User: What surface does this nanobody cover on its target, a peptidyl-prolyl cis-trans isomerase from Bacteroidales?

Target: MPQVDNTYKLRNQEFLQEYAQKPGVKIMFNGVMYREISKGNGPKPSPKSFVTVHYVGKLINGKVFDQTQKGRPATFRLNELITGWITSLREMPCGSRWEIVIPYNLGYGSRPSGPIKAFSTLIFDITLLDVR

Starting nanobody: QVQLQESGGGLVQAGGSLRLSCTTSGLTFSNYLISWFRQAPGEEREFVGAIVRLVGATDYADSVKGRFTISRDNAKNTFYLQMNSLKTEDTAVYYCAAMRWSGALIGQEYEYWGQGTQVTVSS

Co-folded model of the target and the binder:
């Protein structure tokens, strides 16, 4: 029977506490944290929006698990995204670039997804290019 | 429309090496998780390892770590499973599988499967 790695889970939780103390970090009502890298002036997405983004996603050890290719942004419908993305994007003016940090319960929780282990804190650099 | 085809299986003695290929066609510009699974007779299909197509991030089952390596050749749309230090327990039909994948999406399942290639490791 595989055991949950409590050391890894604890390190992912500790990362949240450390990140929360960094200058410029803001915390949303559900625990998603973010830092504005640059501020856009466009509209914020609504619950039914499609968003077009460039992003890089990494784990707490710095390993990149996903990113868009240069010149090939991704378009997502908001309702197909993990909770941490939805809550962040709803607050992002179009044109913004944010770093966001998502606690595992607002990401993939206790289930792995590809190279993302259970209980992973997710760190994204997101540029919001278009809202439709 | 997306198609996956495994090749490179065969008979090999324990301690030997074999490289499997997964040739893909019809993949869009979307990112994919490309994974290897295996199934021995009478057993459930077992995850072996995965690679994120665009970034090359990998993950492996504990039973193969240090012995198996997944790599890619994006120009050929081909993914490889290099199997070293083979054991008789590695005998199985090996499958490659793919799903549209993003570290931002919910509810992702493997959509595409190859036909499989037999690997037999003799003592």
């Amino acid at each position: 029977m595989p055991q949950v790695d409590n050391t890894y889970k604890l390190r992912n939780q500790e990362f949240l506490q450390e990140y929360a103390q960094k200058p410029g970090v803001k915390i949303m009502f559900n625990g998603v944290m973010y830092r504005e890298i640059s501020k856009g002036n466009g509209p914020k997405p609504s619950p039914k929006s499609f968003v077009t983004v460039h992003y890089v996603g990494k784990l707490i050890n710095g390993k990149v698990f996903d990113q868009t290719q240069k010149g090939r942004p991704a378009t997502f419908r908001l309702n197909e995204l993990i909770t941490g993305w939805i809550t962040s994007l709803r607050e992002m003016p179009c044109g913004s670039r944010w770093e966001i940090v998502i606690p595992y319960n607002l990401g993939y929780g206790s289930r792995p997804s590809g190279p993302i282990k259970a209980f992973s804190t997710l760190i994204f650099d997101i540029t919001l290019l278009d809202v439709r | 429309q997306v198609q996956l085809q495994e090749s490179g299986g065969g008979l090999v003695q324990a301690g030997g090496s074999l490289r499997l290929s997964c040739t893909t066609s019809g993949l869009t510009f979307s990112n994919y998780l490309i994974s290897w699974f295996r199934q021995a007779p009478g057993e459930e299909r077992e995850f072996v390892g995965a690679i994120v197509r665009l970034v090359g991030a990998t993950d492996y089952a504990d039973s193969v770590k240090g012995r198996f390596t997944i790599s890619r050749d994006n120009a050929k749309n081909t993914f490889y499973l290099q199997m070293n230090s083979l054991k008789t327990e590695d005998t199985a039909v090996y499958y490659c599988a793919a799903m549209r994948w993003s570290g931002a999406l919910i509810g992702q399942e493997y959509e595409y499967w190859g036909q499989g290639t037999q690997v037999t490791v003799s003592s």

Advisor: It covers a pocket lined by target Y55, F76, I82, W85 and Y108, with acidic D66 and E80 alongside. The binder's CDR3 reaches in, while CDR2 lies against target F65 and P115. Numbering is sequential along each chain, with no antibody scheme. All structures and binding outcomes here are computed predictions, not measurements.

User: What do L105→N and I106→L do together?

Advisor: In CDR3, L105 rests on target F76 and E80, while I106 touches E80 and I82 and makes a backbone hydrogen bond with E80. The mutant comes out behind the starting design in the prediction. N105 keeps only a backbone bond to target Y108, and L106 touches only I82. Losing the hold on E80 may be the cost, though neither substitution is tested alone.

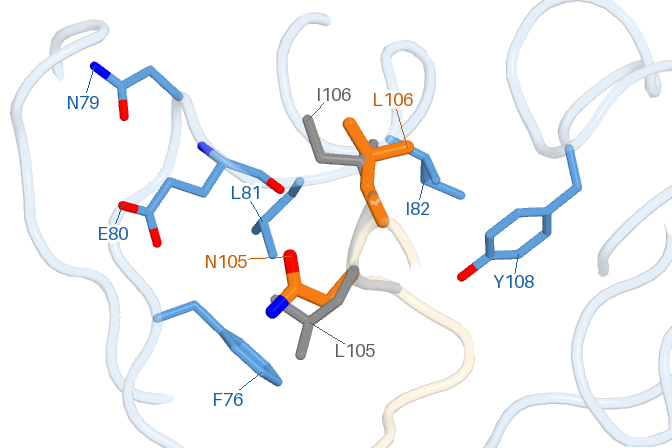
L105→N and I106→L, with old side chains gray, new ones orange, and target residues including F76, E80 and I82 blue. Here and below, any dashes link polar atoms that lie close in one sampled model; only those that persist from model to model count as bonds in the text.

User: What about S102→Y with I106→D?

Advisor: Binder S102 hydrogen-bonds to target Y55 and D66 in the pocket, and I106 lies against E80 and I82. Predicted binding is greatly reduced, and no reliable pose emerges. Tyrosine may be too large for the pocket, and aspartate may repel target E80.

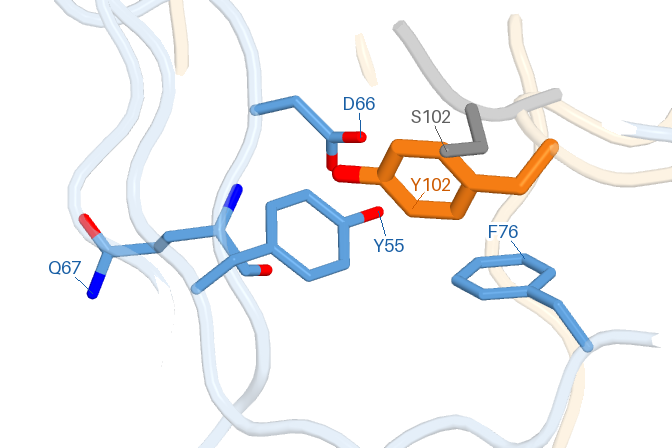
S102→Y laid onto the earlier pose, beside target Y55, D66 and F76.

User: And A57→F, D59→L and L105→R?

Advisor: In CDR2, A57 touches target P115 and D59 only grazes G114 and P115; binder L105 sits on target F76 and E80. This mutant comes out ahead in the prediction and becomes the running best, carrying all three substitutions forward. F57 spreads over target L59, K63, F65 and P115, and the binder's own L59 meets target P115 and K117. R105 keeps leucine's contacts and adds a salt bridge to E80. Both nonpolar burial and charge pairing plausibly help, but their shares are unknown.

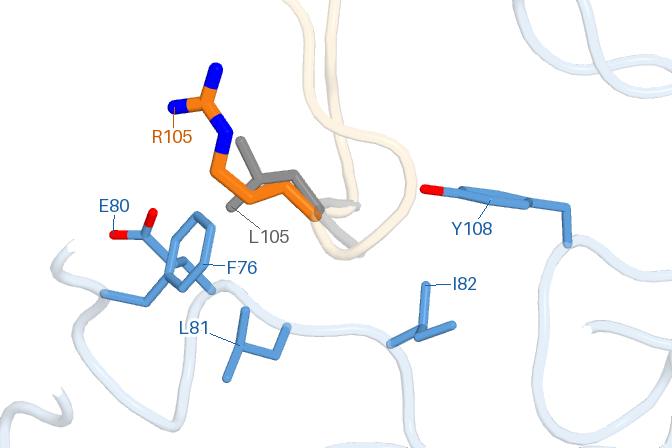
L105→R with target F76, E80 and Y108.

User: How does F57→I fare?

Advisor: Binder F57 covers the patch formed by target L59, K63, F65 and P115. Predicted affinity is lower than for the running best. Isoleucine no longer reaches target L59, which suggests that a broad ring covers this patch better than a short, branched chain.

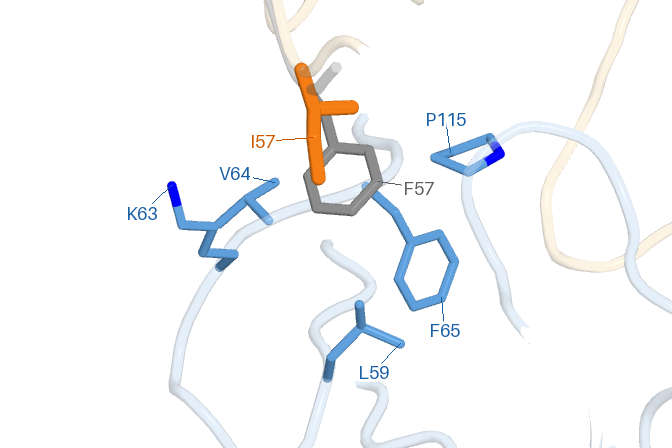
F57→I with target L59, K63, F65 and P115.

User: What happens with V55→T?

Advisor: V55 in CDR2 lies along target V64, F65, D66 and Q67. The calculation disfavors the substitution. Threonine loses V64 and F65, probably because a hydroxyl suits those nonpolar neighbors less well than the methyl it replaces.

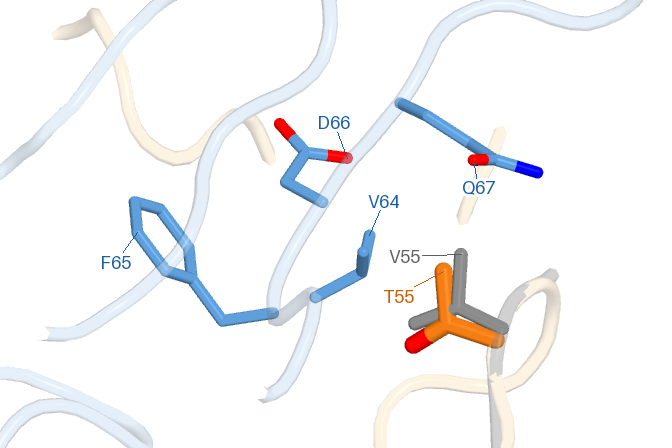
V55→T beside target V64, F65, D66 and Q67.

User: And G103→Y?

Advisor: The backbone of G103 in CDR3 hydrogen-bonds to target D66 and Y108. By the model, the mutant is far less likely to bind, and its placement is uncertain. The loop probably needs glycine's small size or backbone freedom to sit this close.

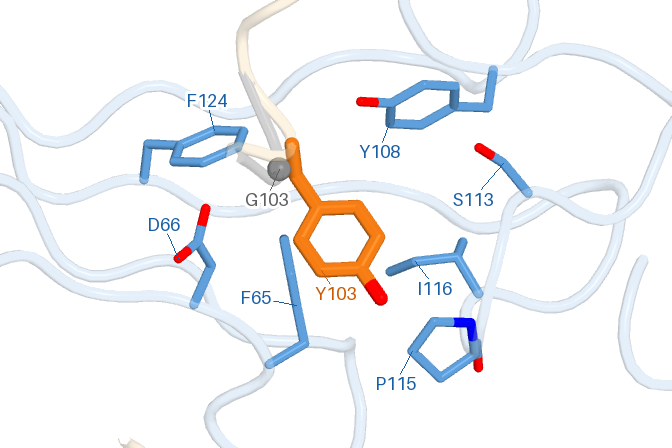
G103→Y among target F65, D66, Y108 and I116.

User: What of N31→G, G103→R and Q108→G?

Advisor: N31 in CDR1 hydrogen-bonds to target D66, G103 bonds to D66 and Y108, and binder Q108 just brushes target Y108. The mutant falls far behind in the prediction, with no dependable pose. A bulky residue at binder position 103 is again a suspect, although losing the N31 bond could also matter.

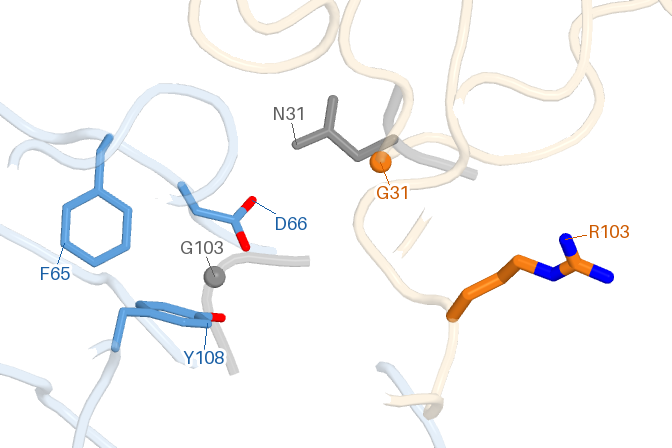
G103→R and N31→G laid onto the earlier pose, near target F65, D66 and Y108.

User: How about F57→A with I106→L?

Advisor: Binder F57 spans the patch around target F65, and I106 touches target E80 and I82. Predicted binding is reduced. A57 reaches only P115, whereas L106 keeps the backbone bond to E80 and settles against target L81, I82 and Y108. The missing ring is a plausible cause, given F57→I, but leucine may contribute.

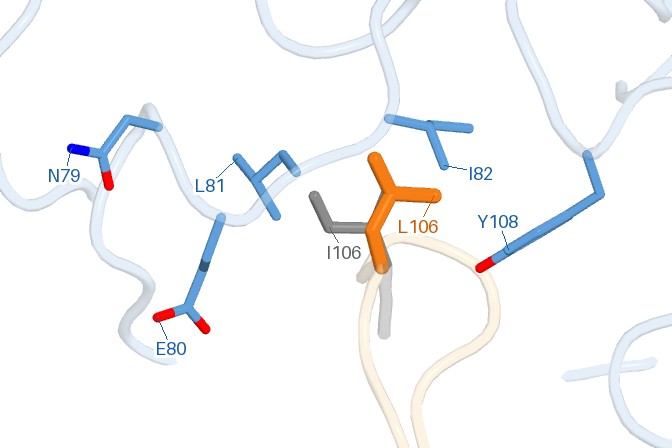
I106→L with target E80, L81, I82 and Y108.

User: What does V52→I do?

Advisor: V52 in CDR2 rests on target P115. Predicted affinity is much lower. Isoleucine keeps P115 and adds target F65, while binder L33 loses target G114 and binder L59 loses K117. These contacts do not readily explain so large a drop; perhaps the extra carbon crowds a tight fit.

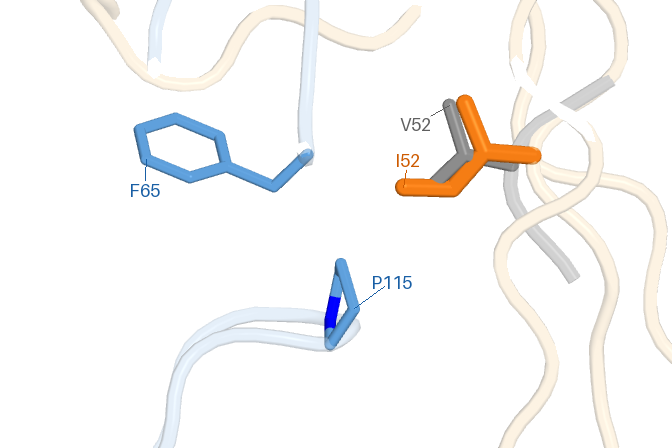
V52→I beside target F65 and P115.

User: And L33→M, V55→P and F57→L?

Advisor: L33 in CDR1 touches target G114 and P115, V55 follows target V64 through Q67, and F57 covers the adjoining patch. The calculation strongly disfavors this mutant. M33 retains only G114, P55 only V64, and L57 only F65 and P115. Packing thins at every changed site, and proline may also distort CDR2, so no single cause stands out.

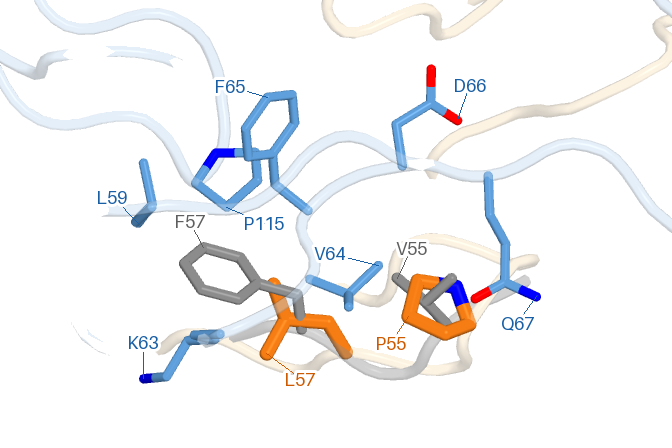
F57→L and V55→P with target K63, V64, F65 and P115.

User: What about F57→W?

Advisor: Binder F57 touches target L59, K63, F65 and P115. Predicted binding is essentially unchanged, so the running best keeps phenylalanine. Tryptophan holds those contacts and adds target V64, but binder L33 loses its packing and binder L59 leaves target K117. Either ring seems to suit the patch, with gains and losses perhaps cancelling.

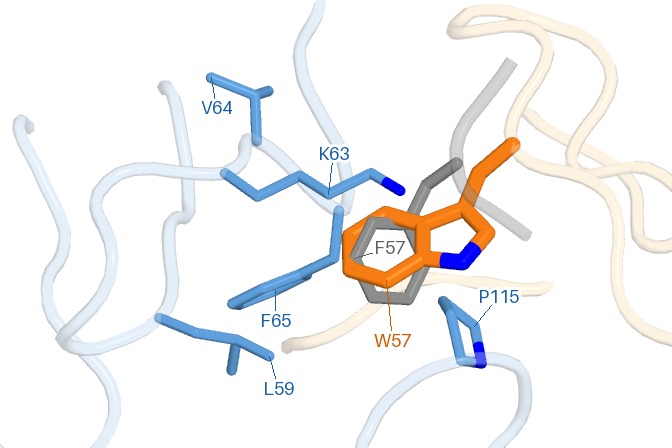
F57→W with target L59, K63, V64, F65 and P115.

User: How do L59→E, A104→E and Q108→F fare?

Advisor: Binder L59 lies on target P115 and K117, A104 touches target W85 and makes backbone bonds to I82 and Y108, and Q108 has little contact. Predicted binding is sharply reduced, and the model cannot place the mutant with confidence. Burying a glutamate near W85 is a likely penalty, though the other substitutions may add to it.

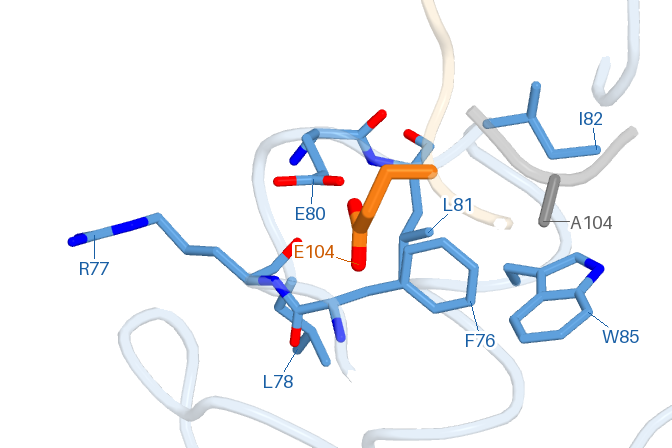
A104→E laid onto the earlier pose, among target F76, L81, I82 and W85.

User: And F29→V with V52→I?

Advisor: F29 in CDR1 leans on target R72, and V52 on target P115. The pair comes out far behind in the prediction. V29 still touches R72, and I52 again adds target F65. Since V52→I alone causes a large predicted loss, it could account for this one, leaving the effect of F29→V unclear.

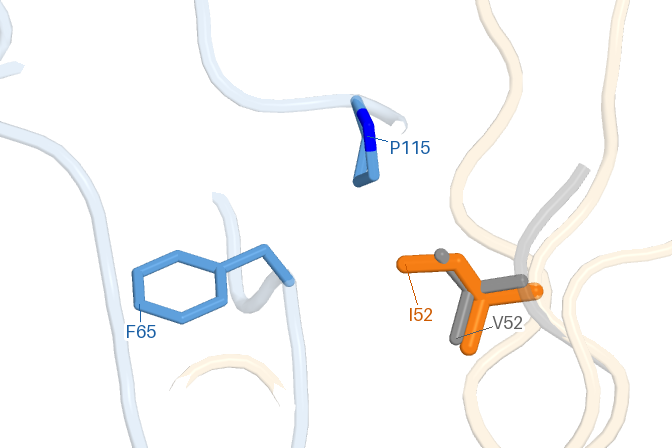
V52→I with target F65 and P115.

User: What happens with S30→N and I106→R?

Advisor: S30 in CDR1 has no lasting target contact, while I106 sits against target E80 and I82. Predicted binding is improved, and both substitutions join the running best. R106 keeps the backbone bond to E80, lies against target L81 and hydrogen-bonds to the backbones of N79 and L81. N30 stays clear of the target, so arginine's long, hydrogen-donating side chain is the likelier explanation, though it is not isolated.

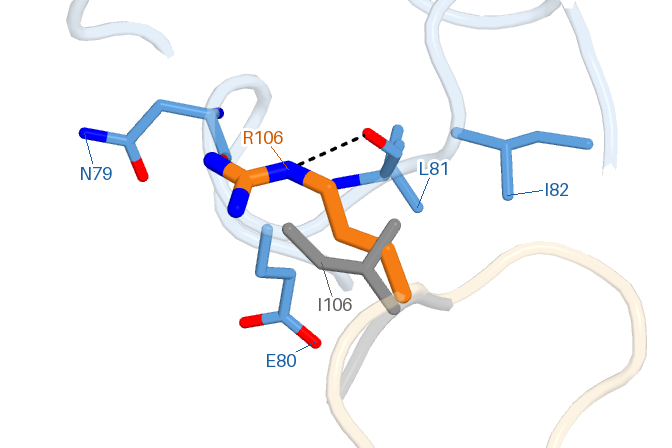
I106→R with target N79, E80, L81 and I82.

User: What about N31→H and A104→I?

Advisor: Binder N31 bonds to target D66, and A104 now nestles against target F76 and W85. By the model, this mutant is much less likely to bind. H31 bonds to target Y55 instead, and I104 adds Y55, L81 and F124, but binder S102 loses its hold on Y55 and F76. Isoleucine may fill the pocket at its neighbor's expense, and the lost D66 bond may also count.

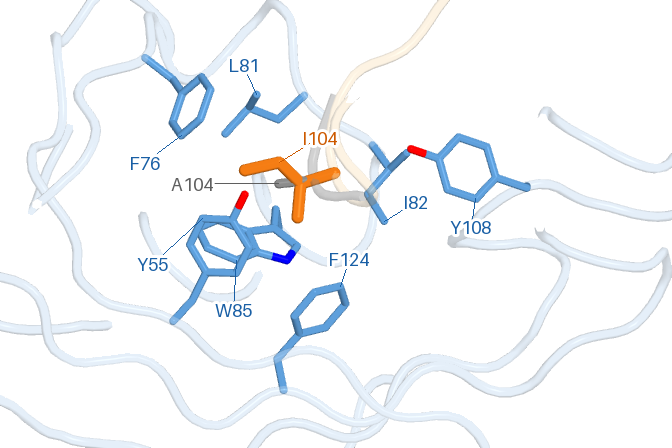
A104→I among target Y55, F76, W85 and F124.

User: And L33→V?

Advisor: Binder L33 touches target G114 and P115. The calculation favors valine, which enters the running best. V33 touches only P115, while binder A50 gains contact with P115 and W101 with target I116. The shorter side chain may let that target loop settle closer.

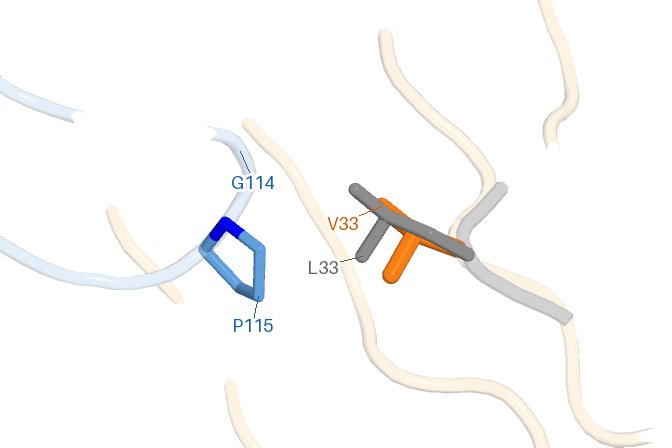
L33→V beside target G114 and P115.

User: Which design is best overall?

Advisor: The one carrying S30→N, L33→V, A57→F, D59→L, L105→R and I106→R. It comes out far ahead of the start in the prediction, with a confidently modelled interface.

Final nanobody: QVQLQESGGGLVQAGGSLRLSCTTSGLTFNNYVISWFRQAPGEEREFVGAIVRLVGFTLYADSVKGRFTISRDNAKNTFYLQMNSLKTEDTAVYYCAAMRWSGARRGQEYEYWGQGTQVTVSS

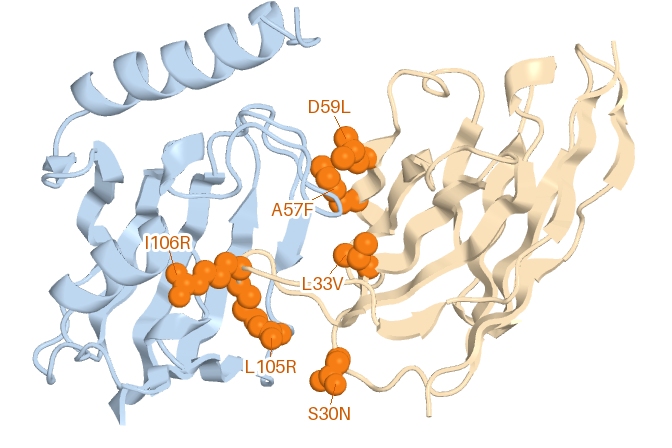
The final complex, with the target pale blue, the binder pale orange and side chains that differ from the start as orange spheres.

User: What does this target want from a binder?

Advisor: In the pocket, the predictions favor small CDR3 residues: S102, G103 and A104, which hydrogen-bond to target Y55, D66, I82 and Y108, largely through their backbones. Binder N31 and W101 support them at target D66, though W101 is never varied. The favored designs have arginines at binder positions 105 and 106, one pairing with target E80 and the other bonding to the nearby backbone.

Around target F65 and P115, the predictions favor nonpolar binder side chains of matched size: an aromatic ring at 57, leucine at 59, and valines at 33, 52 and 55. They disfavor a smaller residue at 57, threonine at 55, isoleucine at 52, and mutants that bring bulk or charge into positions 102 to 104.